Scientist: The target is a mycobacterial deazaflavin-dependent oxidoreductase of the nitroreductase family: MAGSKYWYTALLRHTGRRSGKSYATPLMAMRVRDGFLIALPYGTNVDWLRNVQVAGRASLQLRGQTYEVADPVIVDPATALPQLSATMRNAIRWLGVKNYLKLRRASTAITSAPGFPFDSA

The starting binder is a nanobody, numbered sequentially along its chain: QVQLVESGGGLVQPGGSLRLSCAASGSISSFFEVGWYRQAPGEQRESVASMFGDGSADYADSVKGRFTISRDNAKNTVALQMNSLKPEDTAVYYCHATRVRGGRFHQYWGQGTQVTVSS

Co-folded model of the target and the binder:
């Protein structure tokens, strides 16, 4: 209960690296000072993560707000724990996931607006 | 295995109301988050409303003040009351739930229910 309070389901929007199409993937995210920490419960070999790594950026909807995010870095709990408060570290331990994606916030939050076009880049 | 079944979709005129319901086969008090997503033709899926274990709720800005999420733990149901409906709300609506267990993040999706708002 207390350990869960920093985690939220967020919606990550990303572009398929082969198809060029837009996808949206729900995942667990925690707000951190300069961006977001995203849990990787199924490891690092998943399509959405590869799409984000190739593009270097994505869009994240969290708690009703949409953020542009960039600079994906895969981190482990040891790396993530030294950067976080004690209560946030407890939340990470509560979740029990080994690997995390760090994403930097690239812009001020924008209300969710439809209309990012589906274009092959 | 948790199953989610939506009901309550349909055709409604602008300004009308619909109430969506999502029945779960397991206890919803054990879910980390329950909520509603929607996807309109040609658009990406978006989060509409979410409710967490502490009873707090979040809404997309486009639906705030018009939609209300609620849950009934005794009946294992989650509802979305949709008022003042607009043509822009036309979409397939999906019930979604998450559970965190043993270091795993488990997701469950309903089949979707069509909501059509047209004159």

How does it sit?

Colleague: In CDR1, F32 nestles among target S4, W7, Y8 and M28. In CDR2, F52 meets target Y8, and D58 forms a salt bridge with target R63. CDR3 covers a largely hydrophobic patch including target P26, M28, P41 and L95, while framework residues reach target L11, R13, S22 and Q61. All structures and binding effects here, however plausible, are computed rather than measured.

Scientist: With this as our template, what does D58->E do to the strength of the complex?

Colleague: It is predicted to weaken it greatly. Aspartate pairs with target R63, but glutamate yields no reliable pose. The charge is unchanged, so the extra length may be the problem.

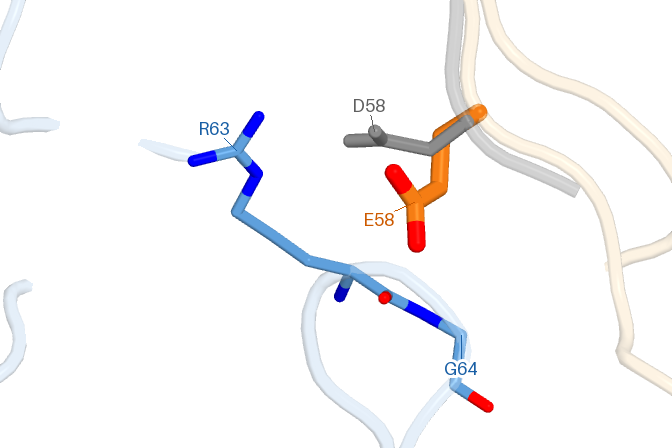
D58->E laid onto the template's pose near target R63 and G64, with the old side chain gray, the new orange and target residues blue. Each close-up shows one of several predicted models, with close polar atoms joined by dashes; some don't hold up in repeat predictions, and the text doesn't count them.

Scientist: What is the expected binding outcome of G103->S?

Colleague: Probably improved binding. This CDR3 glycine only grazes the target, whereas serine hydrogen-bonds to the backbone of target L95, which may steady the loop. This design becomes the template.

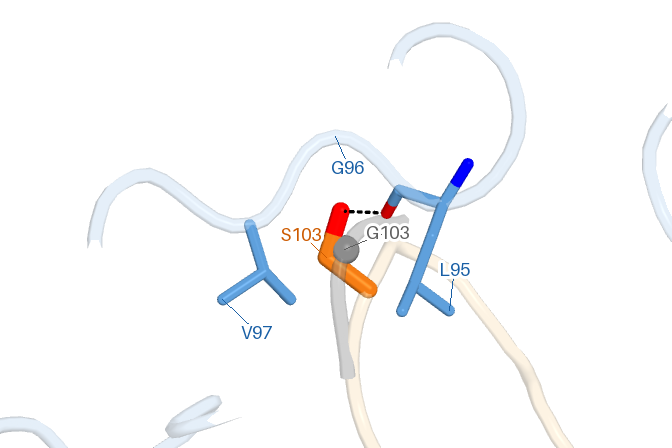
G103->S beside target L95, G96 and V97.

Scientist: Can you tell me whether F52->Y damages the interface?

Colleague: No, the prediction is that binding benefits. The ring still rests against target Y8, and the added hydroxyl hydrogen-bonds to the backbone of target T9, plausibly anchoring CDR2. The mutation is carried forward.

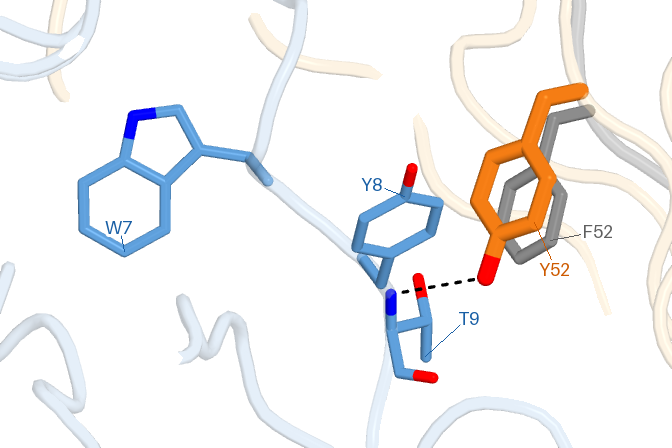
F52->Y beside target W7, Y8 and T9.

Scientist: Does D58->W sacrifice binding strength?

Colleague: Yes, a great deal in the model. Tryptophan touches target R63 and G64 and bonds to the R63 backbone, but the salt bridge goes, as does framework S47's bond to target Q61. Its bulk may shift the binder.

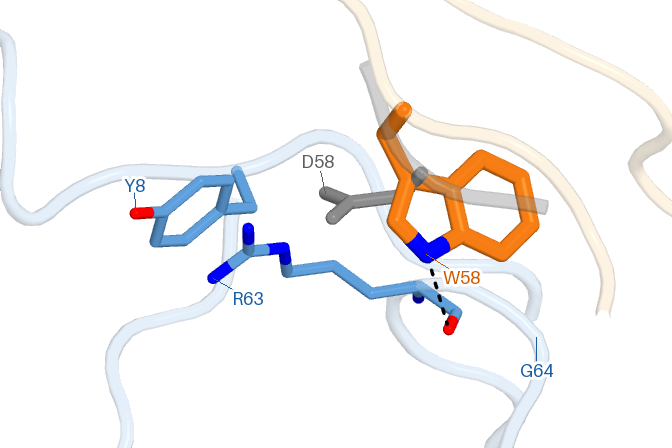
D58->W near target Y8, R63 and G64.

Scientist: What does D58->A do to the complex?

Colleague: Nothing notable is predicted, so the template stays. Alanine still touches target R63, and binder Y52 now does too, though it loses its bond to target T9. The salt bridge appears dispensable with this small replacement.

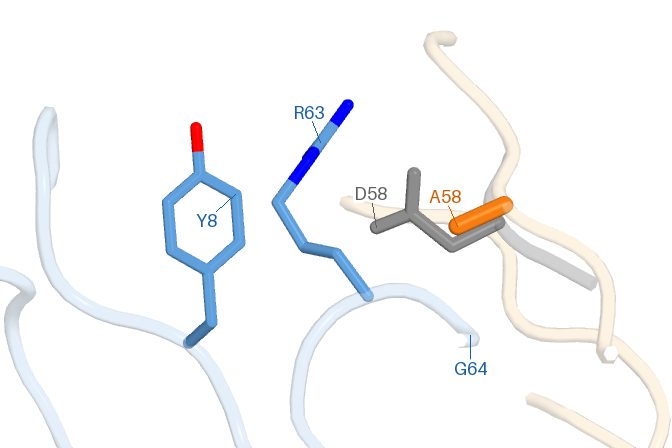
D58->A near target Y8, R63 and G64.

Scientist: What outcome is expected from E33->I?

Colleague: Probably much diminished binding. This CDR1 glutamate lies against target T9, and with isoleucine no dependable pose emerges. A branched, nonpolar side chain may suit that polar neighbor poorly.

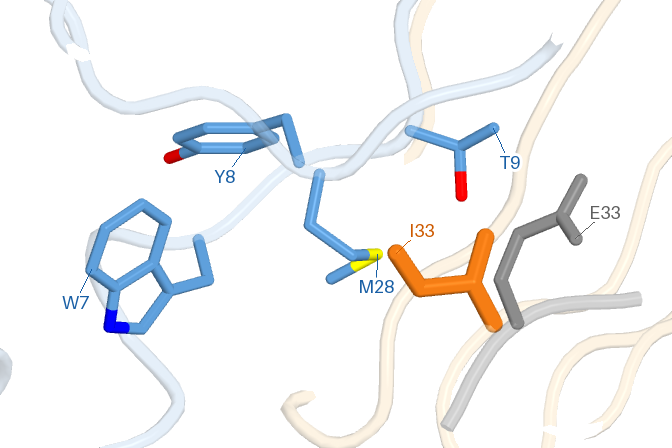
E33->I near target W7, Y8, T9 and M28.

Scientist: Does Y52->L/D58->G damage the interface?

Colleague: Yes, predicted binding suffers badly. Leucine keeps contact with target Y8 but cannot bond to the T9 backbone, and glycine gives up the salt bridge, hardly reaching target R63. Either mutation could be responsible.

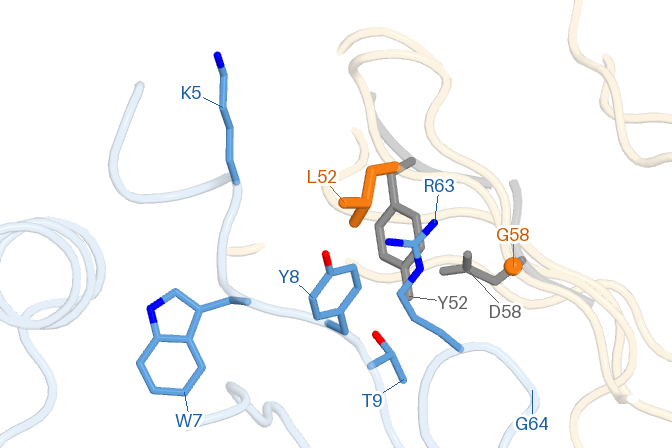
Y52->L/D58->G near target Y8, T9 and R63.

Scientist: Does H96->W sacrifice strength?

Colleague: Yes, computed strength falls. This CDR3 histidine skims target T9 and P26. Tryptophan presses against T9, but binder Y52 loses its bond there and F32 leaves target Y8, suggesting that the larger ring displaces its neighbors.

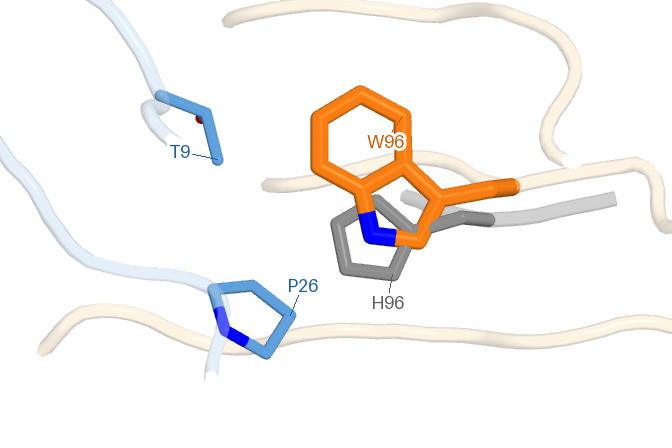
H96->W beside target T9 and P26.

Scientist: What does R104->W do to the strength of the complex?

Colleague: Little, by prediction. In CDR3, tryptophan leans on target Y42, which arginine only brushes, while binder Q107 loses its bond to the target P26 backbone. The changes may offset each other.

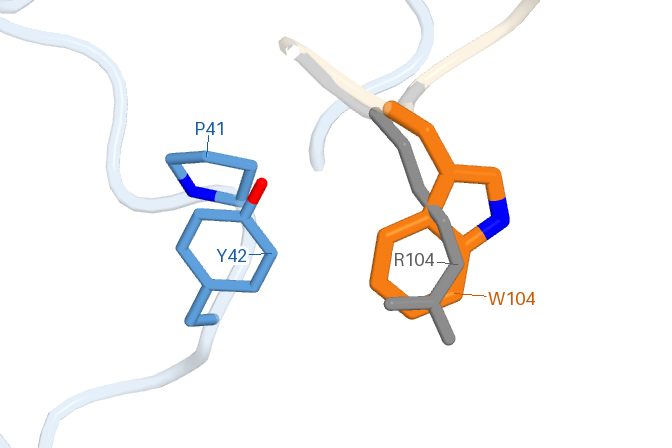
R104->W beside target P41 and Y42.

Scientist: What is the expected outcome of S103->G/F105->Y?

Colleague: Probably unchanged binding. In the template, serine now rests against target V97; glycine instead makes a backbone bond with target L95. Tyrosine trades phenylalanine's contacts with target A39, L95 and V97 for L27 and a bond to the M28 backbone. It looks like an even exchange.

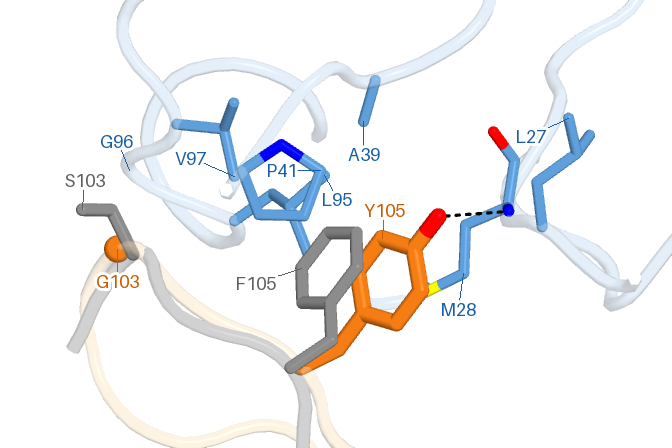
S103->G/F105->Y among target L27, M28, A39, P41, L95 and V97.

Scientist: Would Y59->L damage the interface?

Colleague: No, binding likely holds. Both side chains at this CDR2 position lie at the fringe, scarcely reaching target R63 and G64, so presumably little is at stake.

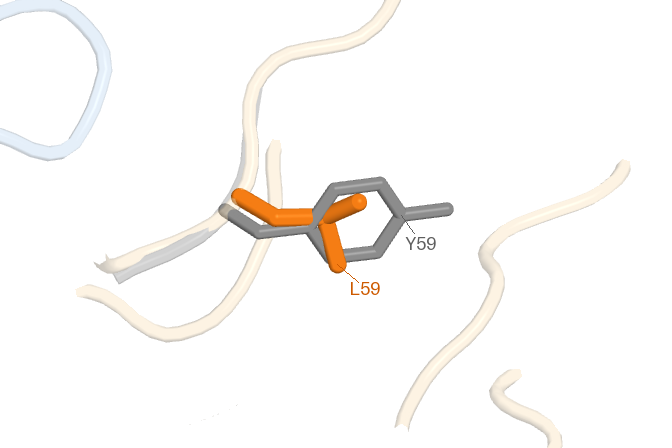
Y59->L, with no target residue close enough to be drawn.

Scientist: Does T98->W sacrifice binding strength?

Colleague: Yes, the model has it dropping. This CDR3 threonine lightly touches target T9. Tryptophan reaches target W7, M28 and W94, but binder F32 loses W7, Y8 and M28. The new ring seems to compete for a site already filled.

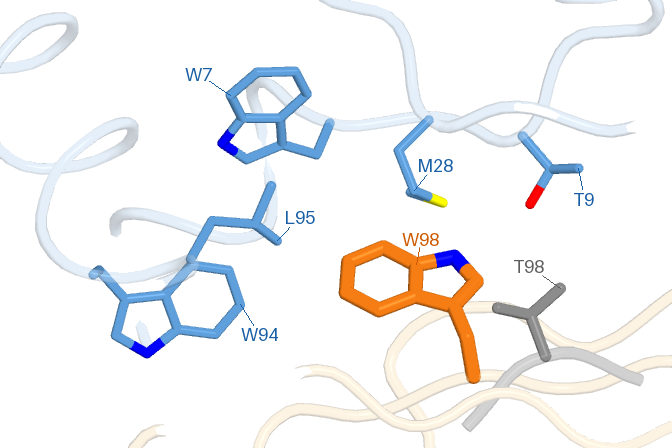
T98->W among target W7, T9, M28, W94 and L95.

Scientist: What does V100->A/F105->W do to the complex?

Colleague: No notable change is predicted. Alanine keeps target M28 but loses W94. Tryptophan shifts from target A39, L95 and V97 toward P26 and L27, keeping the backbone bond to Y42. This patch seems to accept different hydrophobic arrangements.

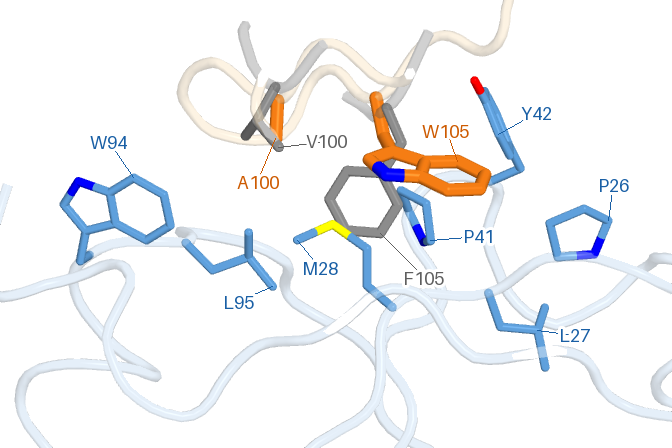
V100->A/F105->W among target P26, L27, M28, Y42, W94 and L95.

Scientist: What is the expected outcome of T98->E/Q107->W?

Colleague: Probably far weaker binding, with no trustworthy pose. The pair puts a charge near target T9 and a bulky ring where CDR3's glutamine touches and hydrogen-bonds to target P26. Without a pose, contacts cannot say which matters.

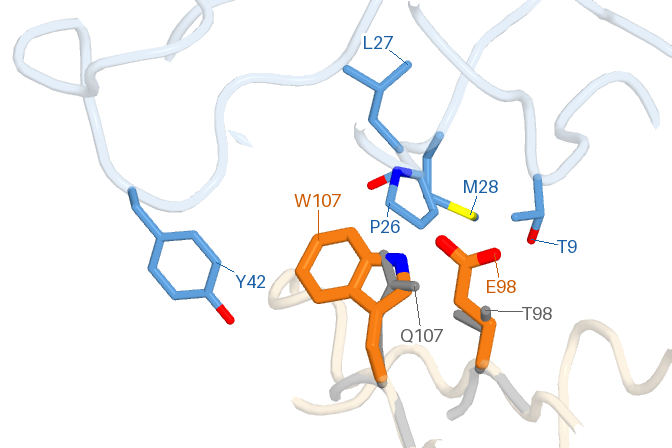
T98->E/Q107->W laid onto the template's pose near target T9 and P26.

Scientist: Can you tell me whether R104->S/F105->M damages the interface?

Colleague: No, it likely benefits binding, and this becomes the template. Serine, like arginine, only brushes target Y42. Methionine keeps phenylalanine's contacts with target M28, A39, P41, L95 and Y42 but drops V97. A flexible side chain may fit better, but the contacts don't explain the gain, and neither mutation can take sole credit.

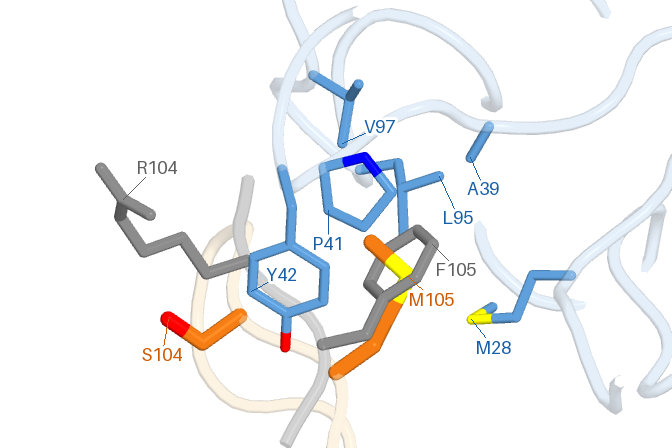
R104->S/F105->M among target M28, A39, P41, Y42, L95 and V97.

Scientist: Does F32->L/S104->I sacrifice strength?

Colleague: Yes, predicted strength declines. Phenylalanine spans target S4, W7, Y8, M28 and W94, while leucine retains only W7. Isoleucine gains target P41 and Y42, but binder Y52 loses its bond to target T9. I suspect the missing ring, though the pairing leaves that open.

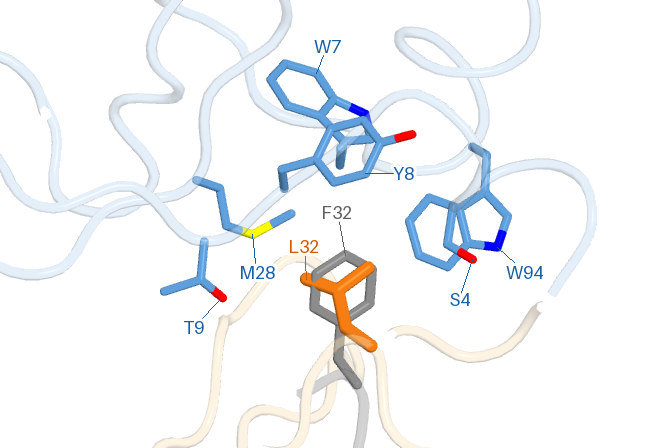
F32->L among target S4, W7, Y8, T9, M28 and W94.

Scientist: What does Y52->F do to the strength of the complex?

Colleague: It weakens it sharply in the prediction. The ring still meets target Y8, but the bond to the T9 backbone disappears. Only the hydroxyl differs, which is good evidence that it matters.

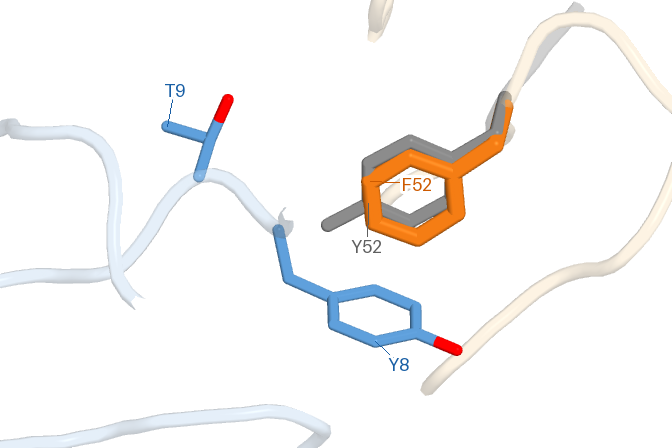
Y52->F beside target Y8 and T9.

Scientist: What outcome is expected from D58->N/G102->S?

Colleague: Probably diminished binding. Asparagine touches target R63 without a salt bridge, and serine in CDR3 loses glycine's faint contact with target L95. Since alanine is tolerated at 58, lost charge alone is an unconvincing explanation.

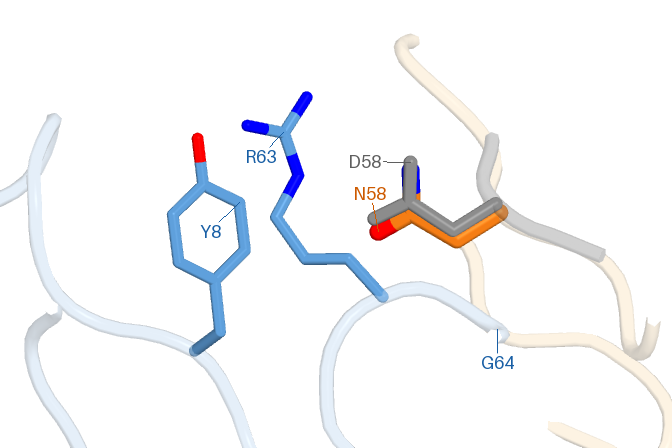
D58->N near target Y8, R63 and G64.

Scientist: Does G102->Y damage the interface?

Colleague: No, binding likely holds. Tyrosine lies against target L95 and G96, where glycine has little reach, and binder S103 gains a backbone bond to L95. The extra contacts bring no clear benefit, so the template stays.

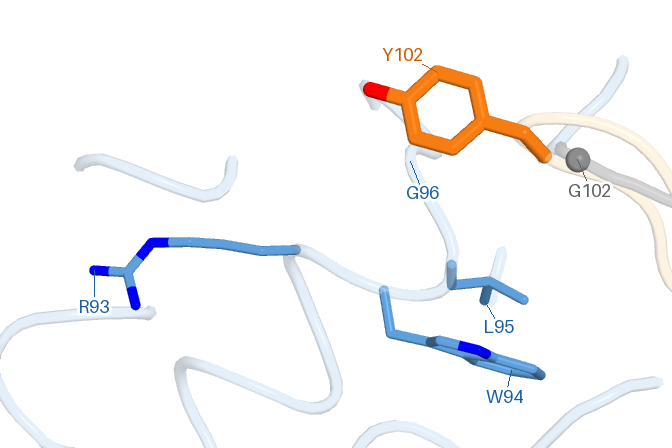
G102->Y beside target R93, W94, L95 and G96.

Scientist: Which design is best overall?

Colleague: The one carrying F52->Y/G103->S/R104->S/F105->M, predicted to bind far better than the start, with a confidently modelled interface: QVQLVESGGGLVQPGGSLRLSCAASGSISSFFEVGWYRQAPGEQRESVASMYGDGSADYADSVKGRFTISRDNAKNTVALQMNSLKPEDTAVYYCHATRVRGSSMHQYWGQGTQVTVSS

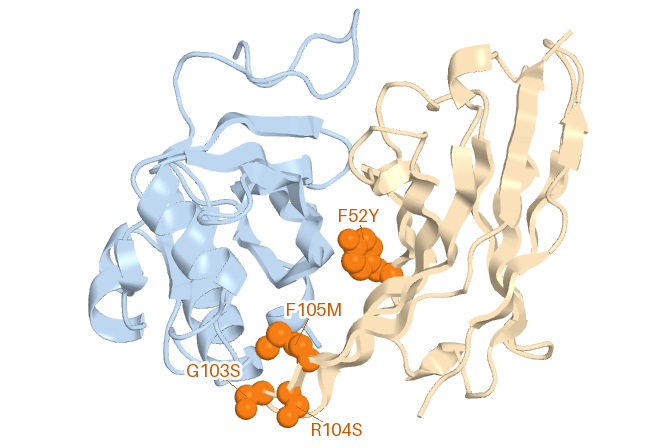
The final complex, with the target pale blue, the binder pale orange and side chains that differ from the start as orange spheres.

Scientist: So what does this target want from a binder?

Colleague: The predictions favor tyrosine at 52, its ring against target Y8 and its hydroxyl reaching the T9 backbone, and apparently an aromatic at 32 among target W7, Y8, M28 and W94. They favor a hydrophobic side chain at 105 against target M28 and P41, best as methionine alongside serines at 103 and 104. Position 58, facing target R63, does well with aspartate or alanine.

They argue against glutamate or tryptophan at 58, isoleucine in place of E33, tryptophan at 96 or 98, and the pair T98->E/Q107->W. Added bulk is tolerated at the edges, at 102 and 104, but brings no predicted gain, and near target T9 it seems to push useful side chains aside.